# Designing a minibinder against CdaR

## The target and its site

The target was the carbohydrate diacid transcriptional activator CdaR from Haploplasma axanthum, possibly just one domain of it.

Target sequence: MQFIYFEMKTKINEYSNIIIEIFSQAIDIDNYLINDYNMIIFFNYSTGGIKELVESLASDIYSKFLVYESINYKNKEELEQALKIFLKVKDKLAYNKVYLDNKIFLSEISEVTEDVKKLVLSEYYKDKEMYKTIKIFLENNQNASNASKELFLHRNTLNQRLDKFQVITGFNVKNFIDGYLIYQIVK

The site combined two kinds of surface. On one side lay strands and loops, rich in asparagine and branched hydrophobic residues. On the other lay a helical face where leucines sat among charged side chains.

The starting design was a minibinder of 68 residues: QPKLSEDLDDIRFWISSFFIFSEFDPNPEKRIKEFEEFVKDNPDAMKIFEEKLKEFRKKMAKKKKKKQ

Modelled complex:
């Protein structure tokens, strides 16, 4: 389950029905919540095209907005915890920008606090073994053979850990930019 | 307004999320009243709503004292 968050400087009520109608074509909406200046849509899956829908909304609405799309959470309890953290840190984001993945979120947020790290790393936040695995992999220039030797792991075990990290967080530390961003918060 | 789920865990999640979201609304009272009207005819949902509302009021009163 995921959430997508919308915020406007003007009242969002004039647009909330349009936003729900447009997004119902691309996401399996579970529920939604609407306040005067912001709204949240909870959804189970997307058929794709969220970026294009956000761009279409921006062209149709004179007010620009803040948009954040969460990662996928295993259950409602984890999603609820992530929502609490996001609502607490969202003021550190630039207004009138779109954050459809945590790579953009992490690269653009004004301050990387422990709450921000918890939101990005999810279940791996303060996971000592995963931090060590990623740190040593990156410090060995993303060379799995050298990193696995230093970690005393089989290469396949190392690769499986990095693949699981990507599935959960959306970050592929074998990619240089993803690795750079994650290195800054696990080092 | 979406249809209220018959699953108690889904109801609890939605009510909990509503009050989390309401902490960031400068004028939540109209939305709280509207949400109450939506859940009032389900006794289980109404019980959860009243519990969460009490917690929300206590939390917001504590925040107001800290600002003074």
């Amino acid at each position: 389950m995921q959430f997508i968050y919308f915020e406007m400087k003007t009242k969002i009520n004039e647009y909330s029905n349009i936003i729900i109608e447009i997004f119902s074509q691309a996401i399996d909406i579970d529920n939604y919540l609407i306040n005067d200046y912001n709204m949240i849509i909870f959804f189970n899956y997307s058929t794709g095209g969220i970026k294009e829908l956000v761009e279409s909304l921006a062209s149709d609405i004179y007010s620009k907005f803040l948009v954040y799309e969460s990662i996928n959470y295993k259950n409602k309890e984890e999603l609820e915890q992530a929502l609490k953290i996001f609502l607490k840190v969202k003021d550190k984001l630039a207004y009138n920008k779109v954050y459809l993945d945590n790579k953009i979120f992490l690269s653009e947020i004004s301050e990387v606090t422990e709450d921000v790290k918890k939101l990005v790393l999810s279940e791996y936040y303060k996971d000592k073994e995963m931090y060590k695995t990623i740190k040593i992999f990156l410090e060995n220039n993303q060379n799995a053979s050298n990193a696995s030797k230093e970690l005393f792991l089989h290469r396949n075990t190392l690769n499986q850990r990095l693949d699981k990290f990507q599935v959960i967080t959306g970050f592929n530390v074998k990619n240089f930019i993803d690795g750079y961003l994650i290195y800054q918060i696990v080092k | 307004q979406p249809k209220l789920s018959e699953d108690l865990d889904d109801i609890r999640f939605w009510i909990s999320s509503f009050f989390i979201f309401s902490e960031f609304d400068p004028n939540p009272e109209k939305r709280i009243k509207e949400f109450e009207e939506f859940v009032k005819d389900n006794p289980d949902a109404m019980k959860i709503f009243e519990e969460k509302l009490k917690e929300f009021r206590k939390k917001m009163a504590k925040k107001k004292k800290k600002k003074q």

All structures and binding outcomes described here came from computational prediction, and none was measured.

The binder laid its first helix across the site. Its Phe13, Trp14, Phe18, Phe21 and Phe24 provided aromatic packing, while Asp10 formed a salt bridge with target Lys76 and Ser16 hydrogen-bonded to target Glu80. The binder's N-terminal loop and Arg31, in its second helix, made further contacts.

Each round mutated the best design so far, called the reference, and was compared with it. Mutations always refer to binder residues.

## Round 1: Ser17→Asp

Ser17→Asp caused a large predicted loss and was discarded. The serine, in the first helix, had rested against target Phe42. Aspartate kept that contact but placed a negative charge near target Glu80, and the neighbouring binder Phe13 lost its packing against target Met1, Phe42 and Leu79. A carboxylate is probably a poor fit between an aromatic ring and another acid, where it is both repelled and partly deprived of water.

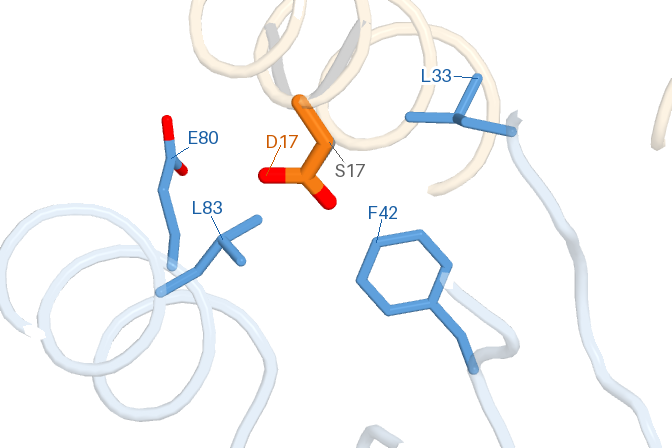
Ser17→Asp beside target Leu33, Phe42, Glu80 and Leu83, with the old side chain in gray, the new one in orange and the target's residues in blue. The close-ups each come from a single predicted structure, whose polar contacts are dashed; only those that persist from model to model count as bonds in the text.

## Round 2: Phe13→Asp

With Phe13→Asp, the design ranked far lower, so the reference stood. Phenylalanine had nestled among target Met1, Phe42, Lys76 and Leu79, and with aspartate the complex could no longer be placed reliably. A short, charged side chain cannot cover such a greasy patch as a ring does, which likely explains the loss.

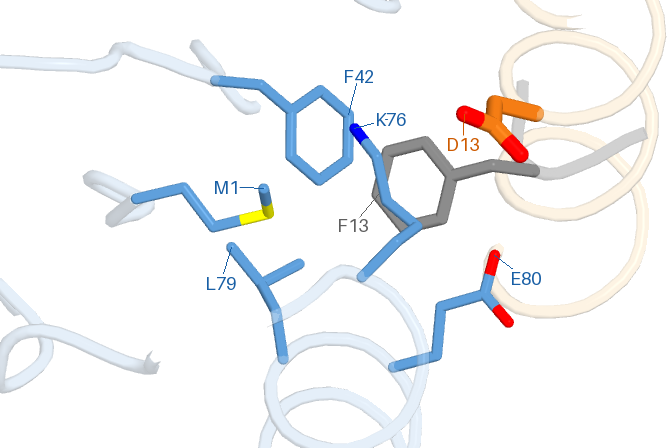
Phe13→Asp with target Met1, Phe42, Lys76, Leu79 and Glu80.

## Round 3: Pro2→Ala, Phe13→Ala and Phe24→Gln

The combination of Pro2→Ala, Phe13→Ala and Phe24→Gln was predicted to bind far more weakly and was dropped. No dependable binding geometry emerged. Binder Pro2 had lain against target Asn31 and Tyr32, while Phe24, at the far end of the first helix, had covered target Leu87 and Lys88. Losing the Phe13 ring as well removed nonpolar surface at both ends of the helix, and the damage could not be divided among the mutations.

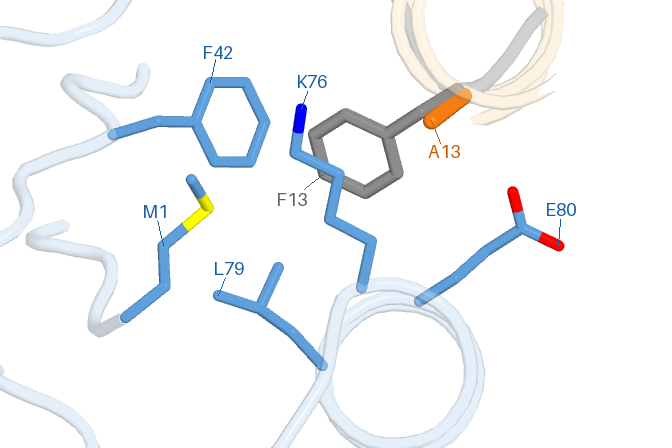
Phe13→Ala, overlaid on the reference's pose, with target Met1, Phe42, Lys76, Leu79 and Glu80.

## Round 4: Phe18→Trp and Asp25→Gly

Predicted affinity was lower with Phe18→Trp and Asp25→Gly, and neither was kept. Tryptophan packed on target Leu33 just as phenylalanine had, finding no new partner for its extra bulk. In the loop after the first helix, glycine removed an acid close to target Asp36 but also gave up the contact with target Asn35. Binder Arg31 lost its hydrogen bond to the backbone of target Ile34. A more flexible loop may have been responsible, although the tryptophan could not be ruled out.

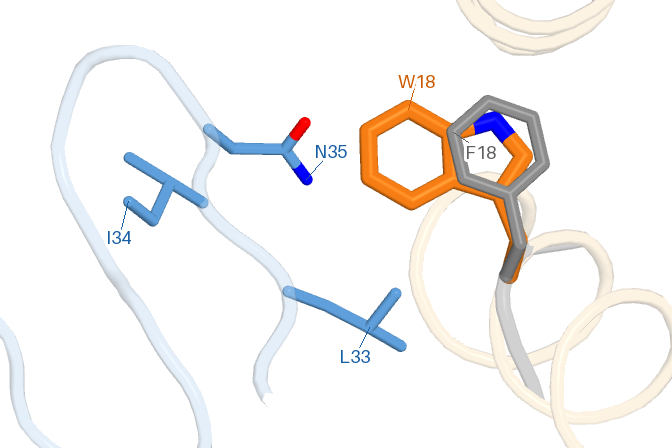
Phe18→Trp near target Leu33, Ile34 and Asn35.

## Round 5: Gln1→Asp and Phe13→Tyr

Gln1→Asp with Phe13→Tyr ranked far lower, leaving the reference unchanged. Binder Gln1 had made a backbone hydrogen bond to target Tyr32, but the variant had no trustworthy pose in which to check it. Tyrosine adds only a hydroxyl to phenylalanine, yet that group may have been hard to accommodate among target Met1, Phe42 and Leu79. The new N-terminal acid could also have contributed.

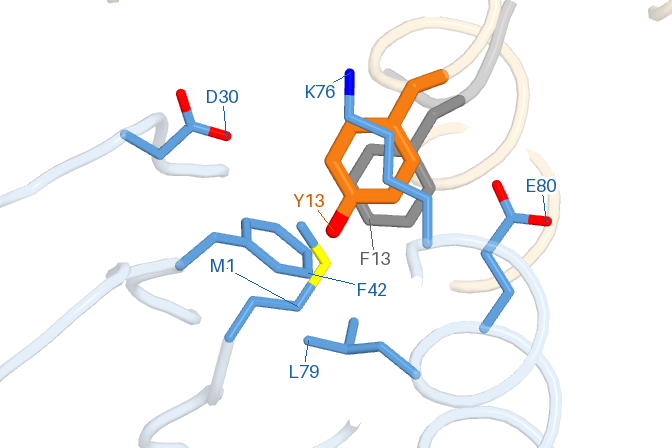
Phe13→Tyr with target Met1, Asp30, Phe42, Lys76, Leu79 and Glu80.

## Round 6: Phe13→Tyr, Phe21→Asp and Asp25→Phe

A large predicted loss followed Phe13→Tyr, Phe21→Asp and Asp25→Phe, and the set was rejected. Again the binder's placement was uncertain. Its Phe21 had occupied a broad pocket that included target Leu33, Asn35, Asn38, Ile40 and Leu87, where burying a charge would probably be costly. Any packing offered by the new ring at position 25 was not enough to compensate. Because Tyr13 had also appeared in the previous round's loss, the blame could not be assigned to Asp21 alone.

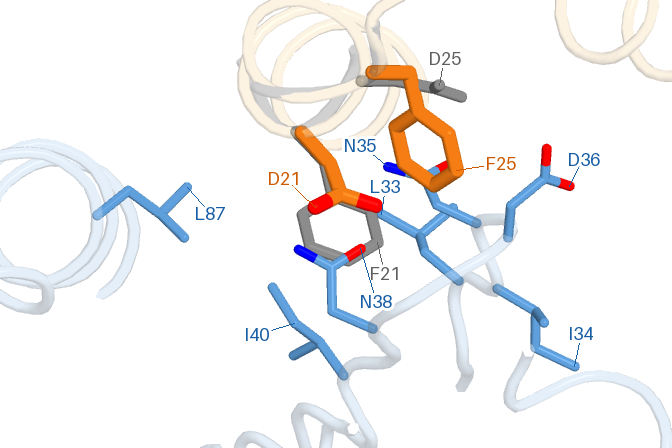
Phe21→Asp and Asp25→Phe, superimposed on the reference's pose, with target Leu33, Asn35, Asp36, Asn38, Ile40 and Leu87.

## Round 7: Gln1→Leu

Gln1→Leu left predicted affinity essentially unchanged and was not adopted. The backbone hydrogen bond to target Tyr32 gave way to a glancing contact with the same residue. Chain ends are often mobile, and this bond apparently contributed little.

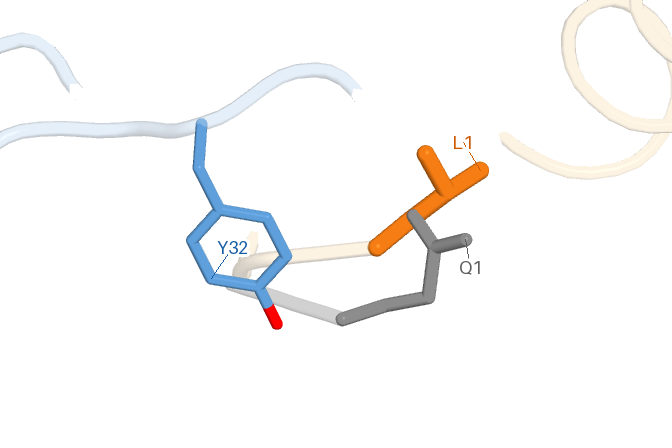
Gln1→Leu next to target Tyr32.

## Round 8: Trp14→Phe

The Trp14→Phe variant was predicted to bind more tightly and became the reference. Tryptophan had packed on target Asn31 and Leu33 and hydrogen-bonded to Asn31. Phenylalanine kept the packing without the bond, and binder Phe21 lost its contact with target Tyr5. These losses did not explain the gain, though the smaller ring may have sat more comfortably against the strand. A hydrogen bond is not automatically worth keeping, since its partners could otherwise bond to water.

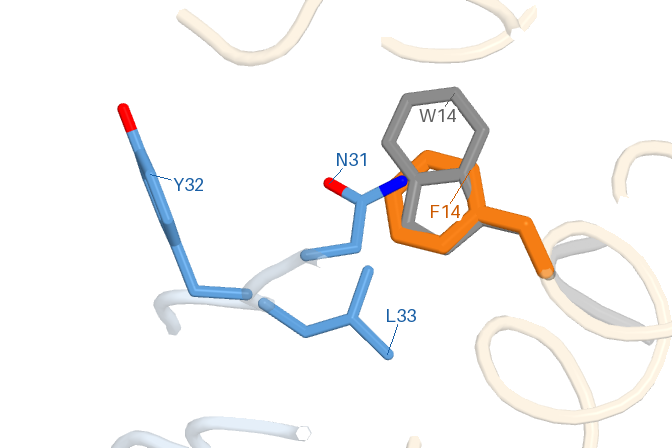
Trp14→Phe against target Asn31, Tyr32 and Leu33.

## Round 9: Phe21→His and Arg31→Tyr

Together, Phe21→His and Arg31→Tyr brought a predicted gain, and both were carried forward. Histidine still packed on target Leu33, Asn35 and Ile40. It no longer reached Met39 or Leu87, but it hydrogen-bonded to Asn38. A ring bearing polar nitrogens plausibly suited a pocket lined with both hydrocarbons and amides.

At binder position 31, tyrosine kept the packing on target Asn35 and replaced the salt bridge to target Asp36 with hydrogen bonds to that residue, including its backbone. Elsewhere, binder Phe14 reached target Tyr32, Phe24 reached target Lys84, and Asp25 hydrogen-bonded to target Asn35. Neither mutation was tested alone, so the credit belonged to the pair.

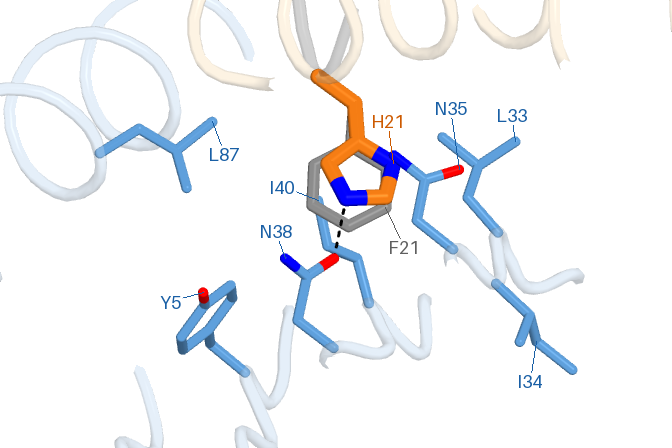
Phe21→His among target Tyr5, Leu33, Ile34, Asn35, Asn38, Ile40 and Leu87.

## Round 10: Phe13→Glu

Predicted affinity was far lower after Phe13→Glu, which was discarded. In this reference, the ring touched target Met1, Phe42, Lys76, Leu79 and Glu80. Glutamate retained only the packing on Lys76 and brought its charge close to Glu80, while binder Phe14 slipped off target Tyr32. As with aspartate, an acid appeared unable to stand in for the nonpolar ring, even with a lysine nearby.

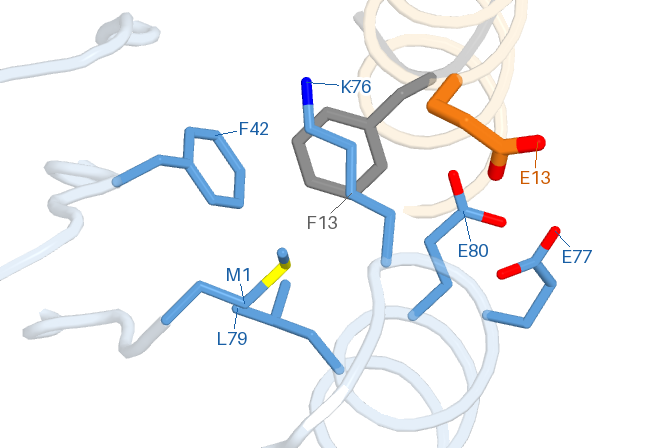
Phe13→Glu with target Met1, Phe42, Lys76, Glu77, Leu79 and Glu80.

## Round 11: Asp25→Asn

Asp25→Asn ranked about level with the reference, which was retained. The hydrogen bond from this loop position to target Asn35 became a simple packing contact, and binder Phe24 lost touch with target Lys84. Aspartate and asparagine have similar shapes, so the result suggested that the charge here mattered little.

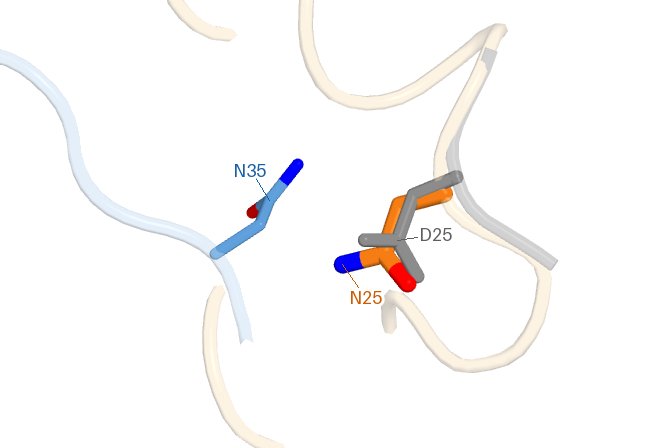
Asp25→Asn beside target Asn35.

## Round 12: Ser17→Leu, Asp25→Asn and Met46→Arg

With Ser17→Leu, Asp25→Asn and Met46→Arg, the design ranked higher, and all three entered the reference. Leucine kept serine's contact with target Phe42 and also packed on target Glu80. Asn25 only grazed target Asn35, and position 46, in the third helix, had no stable contact before or after. Binder Tyr31 exchanged its hydrogen bonds to target Asp36 for packing on Ile34, and binder Phe13 lost contact with target Phe42.

Leu17 was the likeliest source of the gain, since Asn25 alone had made no clear difference, although an indirect effect of Arg46 remained possible. That reading also fitted the first round: this spot seemed to welcome hydrocarbon and resist negative charge.

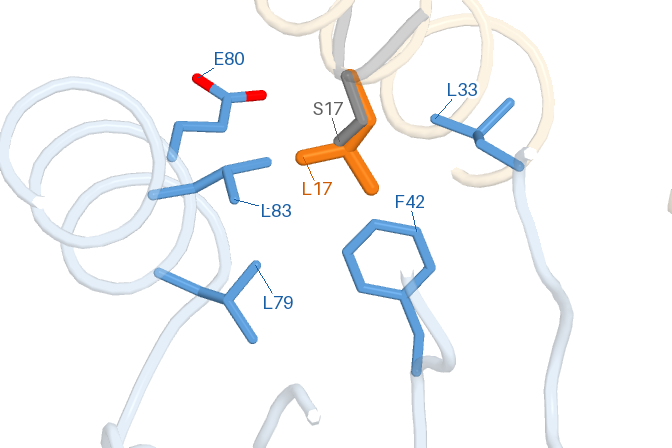
Ser17→Leu among target Leu33, Phe42, Leu79, Glu80 and Leu83.

## Round 13: Asn42→His

Asn42→His produced neither a clear predicted gain nor a loss, and was not kept. Neither side chain at this binder loop position made lasting contact with the target, consistent with the lack of effect.

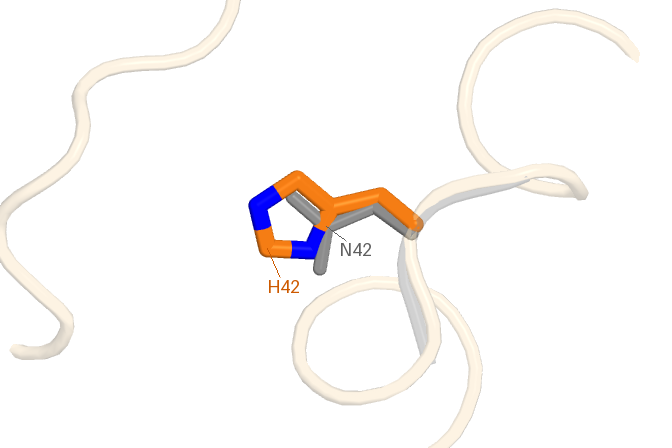
Asn42→His, with no target residue near enough to be drawn.

## Round 14: Pro28→Tyr, Lys59→Leu and Lys67→Ala

The variant carrying Pro28→Tyr, Lys59→Leu and Lys67→Ala was predicted to bind about as tightly as the reference, which stayed in place. Position 28 in the second helix and position 67 in the third remained out of steady contact. Leu59 removed a positive charge near target Lys84, with no evident net benefit. Polar contacts shifted, as binder Asn25 gained a hydrogen bond to target Asn35 and His21 lost one, but the changes appeared to be minor or to cancel.

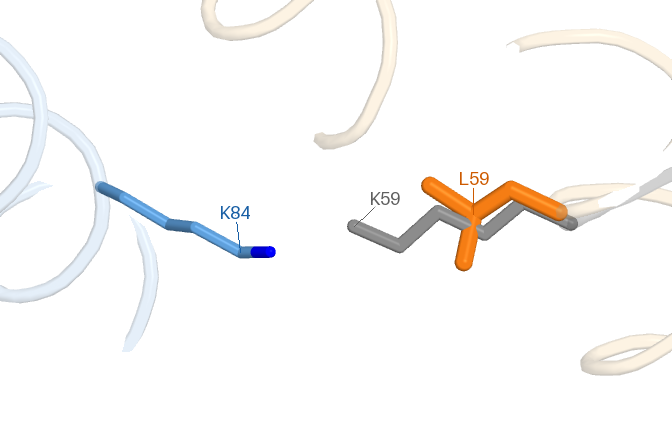
Lys59→Leu near target Lys84.

## Round 15: Phe14→Ser, Phe18→Tyr and Lys59→Asn

Phe14→Ser, Phe18→Tyr and Lys59→Asn together gave a large predicted loss and were rejected. Binder Phe14 had covered target Asn31, Tyr32 and Leu33, whereas serine merely brushed Asn31. Tyr18 preserved the packing on target Leu33, and Asn59 removed the like-charge pairing with target Lys84. Binder Leu17 also lost contact with target Glu80, among other shifts.

Removing the ring at position 14 was the most plausible cause, though it was not isolated. Going from tryptophan to phenylalanine had preserved the packing, but serine was probably too small and polar to do so.

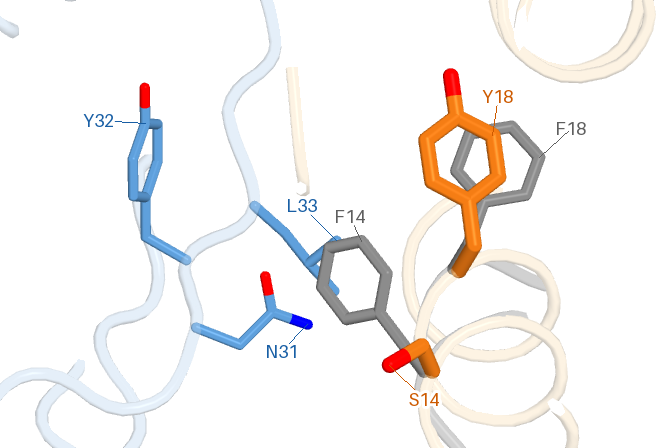
Phe14→Ser and Phe18→Tyr with target Asn31, Tyr32 and Leu33.

## Round 16: Ile32→Val and Lys67→Ala

Ile32→Val with Lys67→Ala made no appreciable difference to the ranking, so neither was adopted. Neither position held a steady contact with the target. Binder Tyr31 regained its hydrogen bonds to target Asp36, while Lys3 lost a backbone hydrogen bond to target Asn31, again suggesting that such peripheral bonds could trade places with little consequence.

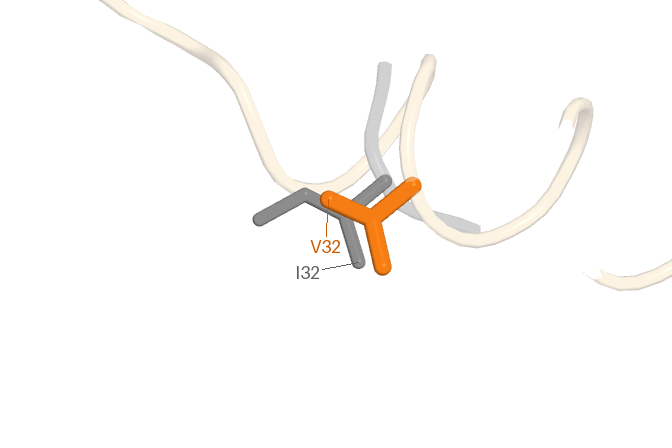
Ile32→Val, with no target residue within drawing range.

## The final design

The best design overall was the reference established in round 12: QPKLSEDLDDIRFFISLFFIHSEFNPNPEKYIKEFEEFVKDNPDARKIFEEKLKEFRKKMAKKKKKKQ

It carried Trp14→Phe, Ser17→Leu, Phe21→His, Asp25→Asn, Arg31→Tyr and Met46→Arg. It ranked far higher than the starting design, and its interface was predicted with confidence.

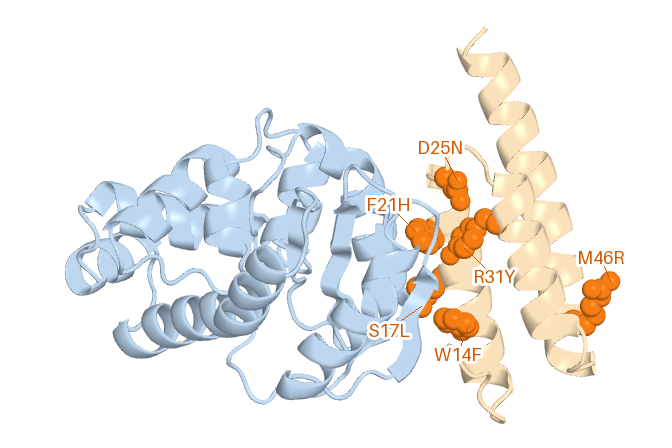
The final complex, with the target in pale blue, the binder in pale orange and side chains that differ from the start as orange spheres.

## What this target wants from a binder

The predictions favored an interface carried by the first helix. Binder position 13 called for phenylalanine against target Met1 and Lys76, as every variant replacing it ranked far lower. Position 14 favored phenylalanine over tryptophan on the target's Asn31 to Leu33 strand. The best combinations placed a nonpolar leucine at 17 against target Phe42 and Glu80, a hydrogen-bonding histidine at 21 near target Asn35 and Asn38, and tyrosine at 31 on target Ile34 and Asn35.

Binder Phe18, Ile20 and Phe24 supplied further packing, and Asp10 and Ser16 paired with target Lys76 and Glu80, though none was tested individually. Mutations away from the interface generally offered little.

Above all, the predictions argued against acids at binder positions 13 and 17, near target Glu80. More tentatively, they disfavored an acid at 21 and small replacements for the rings at 13 and 14.